Our target is the HTH-type transcriptional regulator PuuR from Streptococcus: MEANQLQKYIAERIRECRKEQNLSQEQLSNQAGLGVKAIQNIENMKYDFKIHTLERVLTALGMTVEDFFNFPLSNNSVPITTLIDNISDLSHTKKLKIISLFNEIVKNID

We start from this antibody Fv, its heavy chain (HC) and light chain (LC) each numbered sequentially: VH: QITLKESGPTLVKPTQTLTLTCTVSGFDVRFFEVHWIRQPPGKALEWLGVIFFFDIKLYNAAFMSRLTITKDNSKNQVVLTMNNMDPVDTATYYCARQGLTSKAFAYWGQGTLVTVSS VL: DIQMTQSPSSLSASVGDRVTITCKASQDIGNYLAWYQQKPGKAPKLLIYDASKLQTGVPDRFSGSGYGTDFTFTISSLQPEDIATYFCQQSRNYPWTFGQGTKLEIK

The predicted pose of the binder on its target:
Amino acid sequence: MEANQLQKYIAERIRECRKEQNLSQEQLSNQAGLGVKAIQNIENMKYDFKIHTLERVLTALGMTVEDFFNFPLSNNSVPITTLIDNISDLSHTKKLKIISLFNEIVKNID
Amino acid sequence: QITLKESGPTLVKPTQTLTLTCTVSGFDVRFFEVHWIRQPPGKALEWLGVIFFFDIKLYNAAFMSRLTITKDNSKNQVVLTMNNMDPVDTATYYCARQGLTSKAFAYWGQGTLVTVSS
Amino acid sequence: DIQMTQSPSSLSASVGDRVTITCKASQDIGNYLAWYQQKPGKAPKLLIYDASKLQTGVPDRFSGSGYGTDFTFTISSLQPEDIATYFCQQSRNYPWTFGQGTKLEIK
């Protein structure tokens, strides 16, 4: 099975953000209102997880979706052509996952 | 724990290409952005550009025609290339990273002075 | 591009004084404003982000306020180690832009 590059990115970004805040996996699980091993399972990619689970984790980290993904989602001065060029170089599978993620983000901004 | 360090030549002749490398520690360049900023002697800081995850790049329009930012994930490095250097490009060059919840530069390299002269 | 204009360009004050520096944006930037301290030969150090939030590890004598176009940075009781140049920076629109700086000296 091809590893889900988006899931891997999310799992590793959670780990990096958690470490920077000096939180253990258990501390972050508790702060997110999740089971004691939830963050361990997310970071080790034991299961697919729901978007709502990610929202709880981000809230516990004190991060918005924009903070966490850290790319220009706002309409402030981002050339759309730059985004198109970057997306165009991705594999078909990566394009589909990125488009799905952007659609979920756009739904939740409003 | 988080560090950034600029390296590269300190003297460049006019018309030559500058290449600077930002080596980072304490975070993985795959999952964080890195900005390039410069400061001409005695002048304000100038933002040059940024590279995000998935190699999304934004450049200051004033430099876009001669500026390239890339990264080498295996070495945890970000590389700045600026073509056609001119004496007005003499400055201290910094790489920097934002804080997790701010659009501000919480982490800076020490900077490297690049002099452009004949 | 959004221009950031600081006032004053230089300032001399005594230890214990309240110091105020202002920064004006050429257009509305909301609260997307940061303040930095820079000592000679050193990289800038982030003091304030989101106009008023204190960066971790920064003494609480430093503060910021403002919204939109007019911003204020304050040192409530100046200390000898506060000799530096101070910059504002907007992060509302790319390119991100900096003020020209205010050089602070102590009498």

Every structure and binding effect here is a prediction, not an experimental finding.

Our first variant is HC R97H/Q98D/L100Y with LC Y94T, and its predicted affinity trails far behind the parent sequence. In the parent, HC Arg97 forms a salt bridge with target Glu20, HC Leu100 rests against target Cys17 and Met63, and LC Tyr94 makes a backbone hydrogen bond to target Ser77. The variant has no reliable pose, so we can only suspect the lost bridge and altered packing.

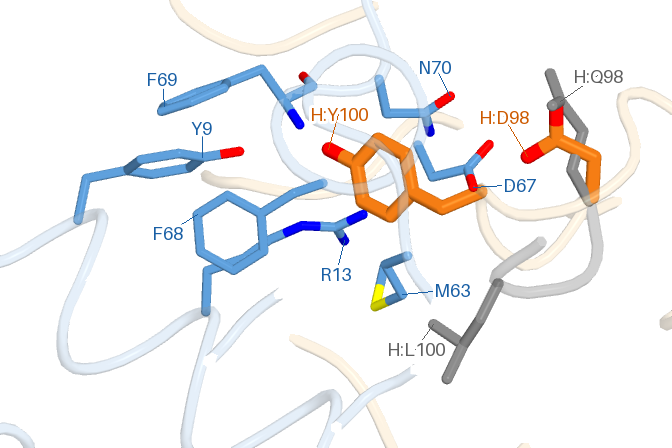
HC Q98D/L100Y overlaid on the parent pose near target Met63 and Asn70, with old side chains gray, new ones orange and target residues blue. In every panel, a dashed line is a polar contact in that particular model; only those that persist from model to model count as bonds in the text.

Next, HC F32L/F54Y/L58F/T101E seems strongly unfavorable to predicted binding. All four original residues touch the target, including HC Phe32 against target Arg13 and Glu16. The new contacts are uncertain, but a glutamate near target Asp67 could be repelled.

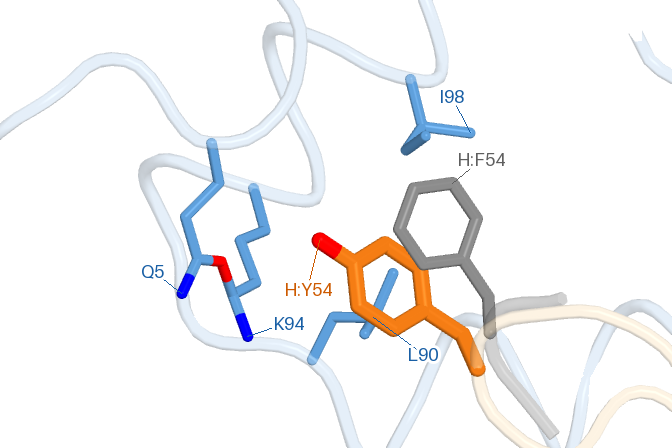
HC F54Y overlaid on the parent pose near target Lys94 and Ile98.

HC F32W/F54I/T101P with LC G30K makes the antibody bind worse in the prediction. The HC edits replace residues lying against target Arg13, Ile98 and Met63, respectively, while LC Gly30 has no stable contact. Without a trustworthy pose, the cause stays open.

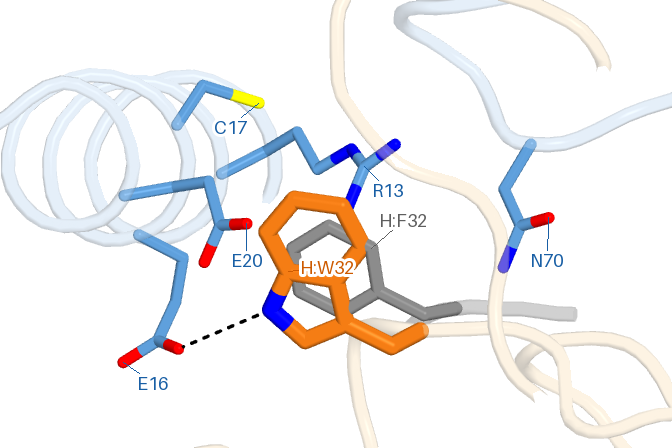
HC F32W beside target Arg13, Glu16 and Cys17.

With HC F32R/D55L/L100H, the modelled interaction loses much of the parent's strength. Its geometry is unresolved. Plausibly, arginine is unwelcome beside target Arg13, and polar histidine suits target Cys17 and Met63 less well than leucine does.

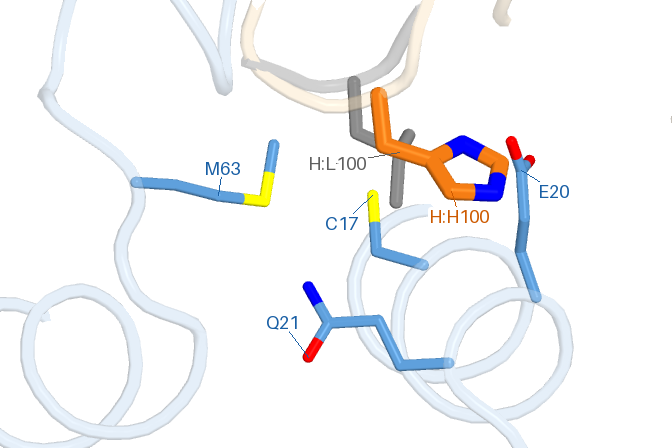
HC L100H overlaid on the parent pose near target Cys17 and Met63.

Now take HC D28S alone: the binder is predicted to be tighter. The aspartate only grazes target Glu16, whereas serine makes a backbone hydrogen bond with it. Removing a negative charge probably lets the loop approach that glutamate. This variant becomes the parent sequence.

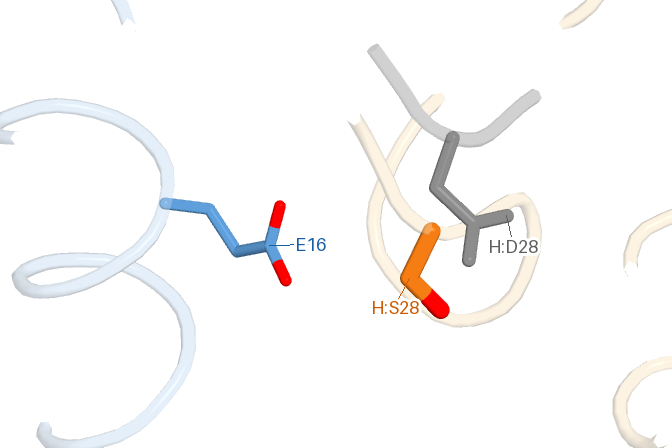
HC D28S beside target Glu16.

The expected consequence of HC F32N with LC Y32N/S91K/R92V is weakened binding. HC Asn32 trades aromatic packing for a hydrogen bond to target Arg13. The pose shifts, and HC Phe31 loses contact with target Glu12 and its backbone bond to Arg13. The edited LC positions hardly engage the target before or after, which makes the missing HC ring a reasonable suspect.

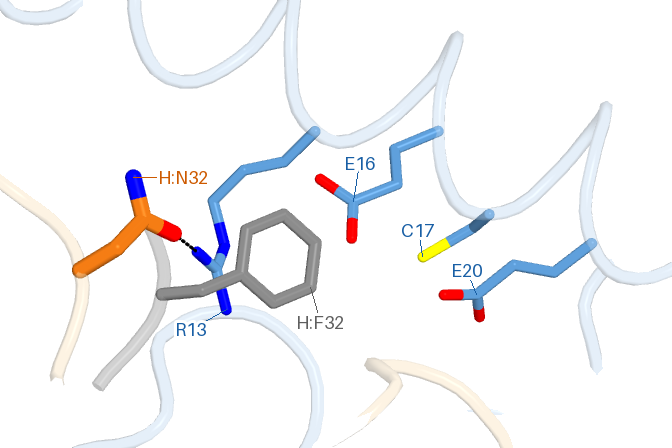
HC F32N beside target Arg13 and Glu16.

The computed affinity conferred by HC R97Y/K103R with LC S91Y falls far below the parent's. The HC edits replace the salt-bridge partners of target Glu20 and Asp67. No dependable pose emerges, but arginine preserves the charge at HC 103, while tyrosine removes it at HC 97.

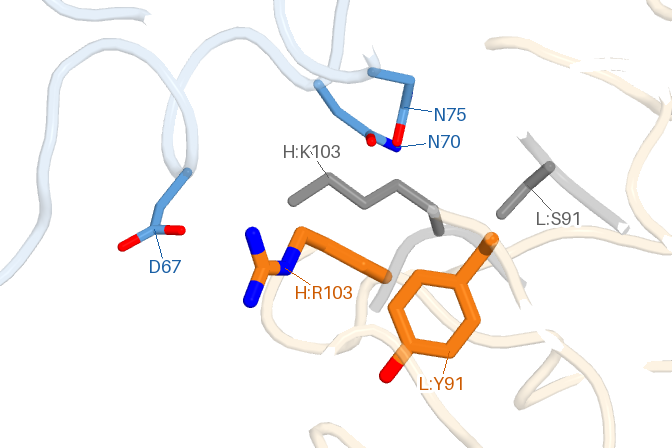
HC K103R and LC S91Y with target Asp67, Asn70 and Asn75.

HC F31Y/F54P/T101R, placed in the parent sequence, appears favorable to modelled binding. Where threonine lay against target Met63 and Asp67, the longer HC Arg101 hydrogen-bonds to target Gln21 and the backbone of Leu61 and Gly62. HC Tyr31 keeps a ring against target Tyr9 and Glu12. HC Pro54 gives up packing on target Lys97, Ile98 and Leu101, and the pose shifts. The new bonds may outweigh that loss, though we cannot separate the edits. We carry all three forward.

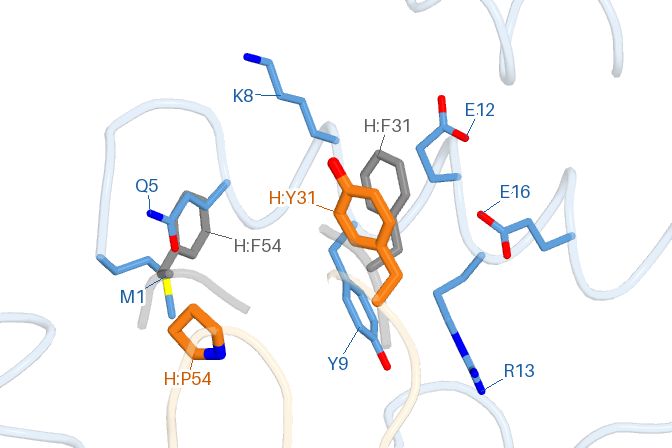
HC F31Y/F54P near target Gln5, Tyr9, Glu12 and Arg13.

HC F52V is predicted to make the antibody bind worse. Phenylalanine spans target Asn70, Phe71 and Pro72, while valine reaches only Asn70. The binder also moves, losing the backbone bond between HC Ser28 and target Glu16. This target loop apparently needs a broad hydrophobic partner.

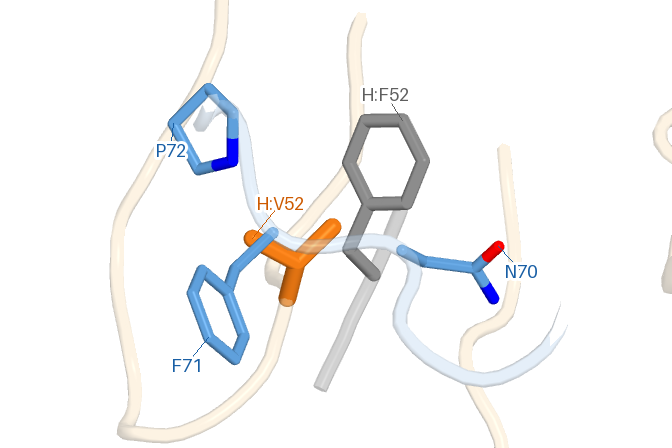
HC F52V beside target Asn70, Phe71 and Pro72.

With HC F32W alone, the computed interaction keeps roughly the parent's strength. Tryptophan covers target Arg13, Glu16 and Cys17 as phenylalanine does, and its extra hydrogen bond to Glu16 brings no clear benefit. The parent stays unchanged.

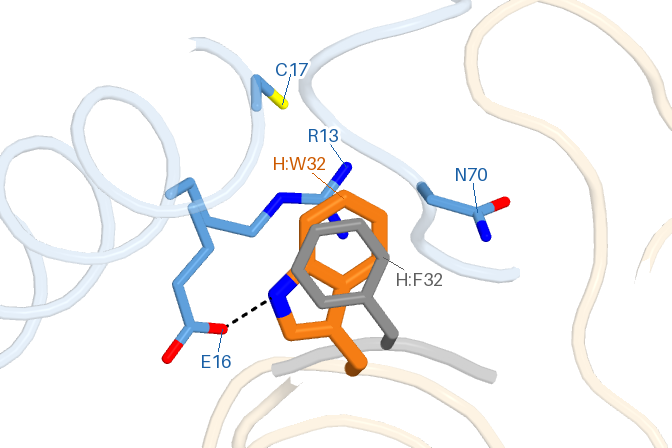
HC F32W with target Arg13, Glu16, Cys17 and Asn70.

Combine HC F32W with LC R92Y/P95I, and the prediction is a tighter binder. Tryptophan repeats the contacts we just saw, so the LC pair seems to make the difference. Neither position holds the target before or after, but LC Tyr94, between them, now meets target Pro72, perhaps through a reshaped loop. All three edits enter the parent sequence.

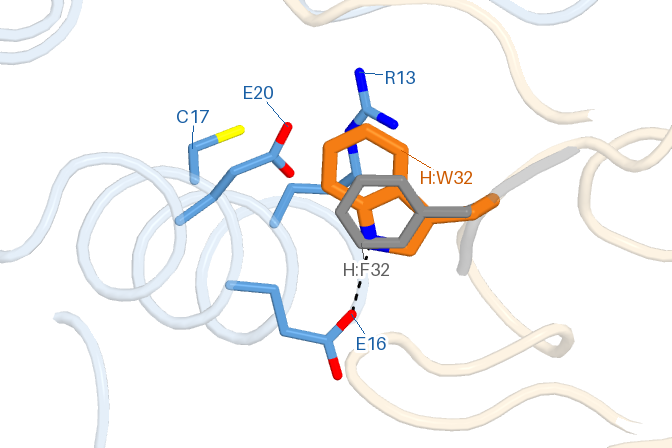
HC F32W near target Arg13 and Glu16, with the parent overlaid on the new pose.

For HC F53L/R101H with LC Y94T, the predicted consequence is greatly weakened binding. In the parent, HC Phe53 contacts target Met1, Tyr9 and Phe71, and LC Tyr94 contacts target Pro72. We cannot place the variant confidently, but both rings are gone, and histidine is probably too short to reproduce the bonds of HC Arg101.

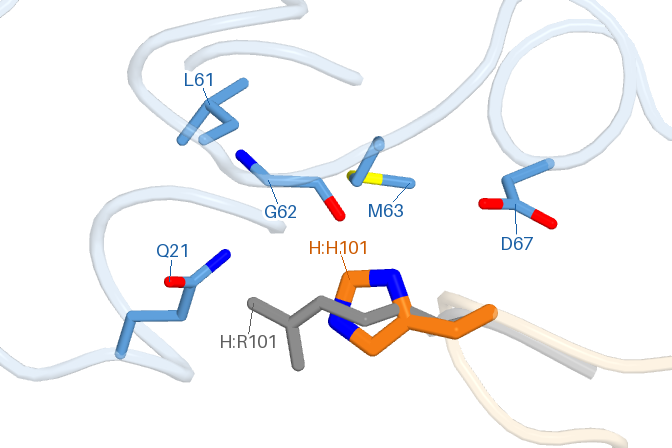
HC R101H overlaid on the parent pose near target Gln21, Leu61 and Gly62.

The modelled affinity of HC S28H/R30D/S102G with LC N31T exceeds the parent's. HC His28 keeps serine's hydrogen bonds to target Glu16 and adds packing. HC Gly102 makes a backbone hydrogen bond to target Asp67, which serine only brushed, perhaps because glycine lets the loop bend more freely. The other edited positions stay without stable contacts. No edit is isolated, and we keep all four.

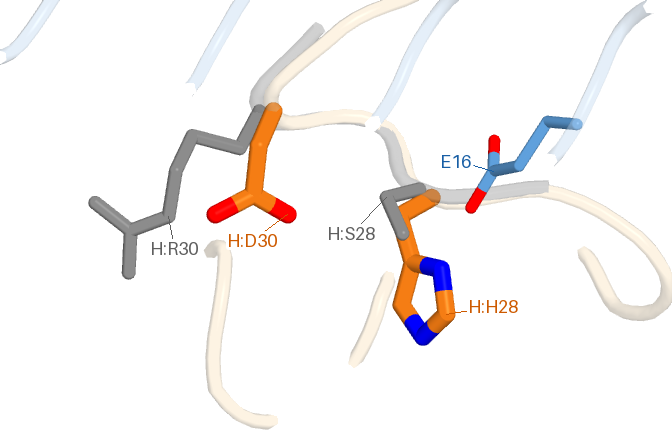
HC S28H/R30D near target Glu16, with the parent overlaid on the new pose.

HC W32N/F53I/R101Y seems highly unfavorable to computed binding. HC Asn32 merely skims target Glu16, abandoning the surface tryptophan covered. HC Ile53 retains target Met1 but loses Gln5, Tyr9 and Phe71. HC Tyr101 still bonds to target Gln21, but no longer to the backbone of Leu61 and Gly62. Each loss may contribute.

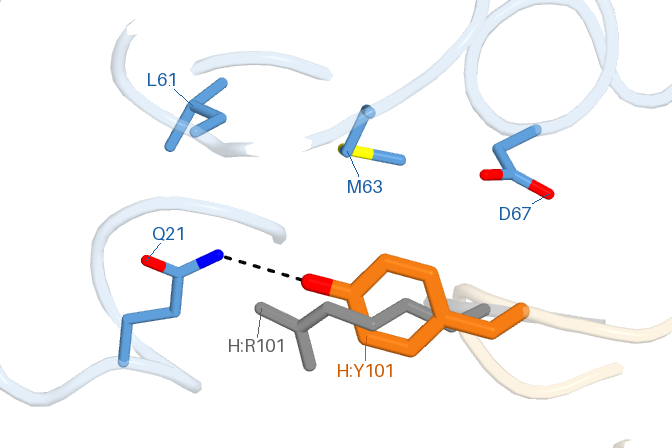
HC R101Y near target Gln21, Met63 and Asp67, with the parent overlaid on the new pose.

HC W32Y/F52M/R97E is expected to make the antibody bind far worse. The pose is uncertain, but glutamate would put a like charge where HC Arg97 paired with target Glu20, and methionine lacks the ring that covered target Phe71 and Pro72.

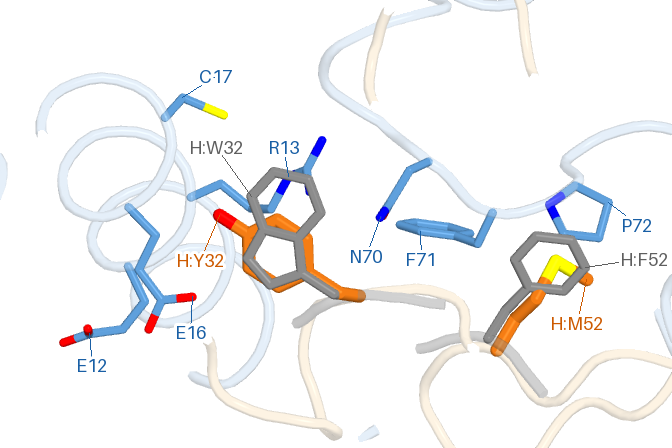
HC W32Y/F52M overlaid on the parent pose near target Arg13, Glu16 and Phe71.

So our best design, predicted to bind far better than the start, carries HC D28H/R30D/F31Y/F32W/F54P/T101R/S102G and LC N31T/R92Y/P95I: VH: QITLKESGPTLVKPTQTLTLTCTVSGFHVDYWEVHWIRQPPGKALEWLGVIFFPDIKLYNAAFMSRLTITKDNSKNQVVLTMNNMDPVDTATYYCARQGLRGKAFAYWGQGTLVTVSS VL: DIQMTQSPSSLSASVGDRVTITCKASQDIGTYLAWYQQKPGKAPKLLIYDASKLQTGVPDRFSGSGYGTDFTFTISSLQPEDIATYFCQQSYNYIWTFGQGTKLEIK

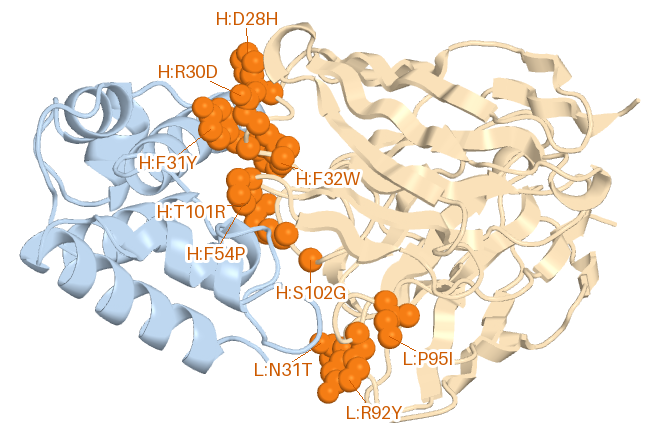
The final complex, with the target pale blue, the binder pale orange and changed side chains as orange spheres.

What does PuuR want from a binder? The predictions favor an interface carried mainly by the HC, with aromatic rings at 31, 32 and 53 against the target helix bearing Tyr9, Arg13 and Glu16, and another at 52 across target Asn70 to Pro72. At HC 32, phenylalanine and tryptophan serve about equally.

Around those rings, they favor partners for the target's acids: a non-acidic hydrogen-bonding residue at HC 28 for Glu16, HC Arg97 for Glu20 and HC Lys103 for Glu66. The preferred loop also has hydrophobic HC Leu100 against target Cys17 and Met63, HC Arg101 reaching the target backbone, and small HC Gly102 beside target Asp67. LC Tyr94 adds a ring against target Pro72.

The predictions discourage shrinking the central aromatics, replacing HC Arg97, or pointing acids at the target's glutamates. Single edits support the preferences at HC 28 and 52 and the tolerance at HC 32; the rest we infer from contacts and combined edits.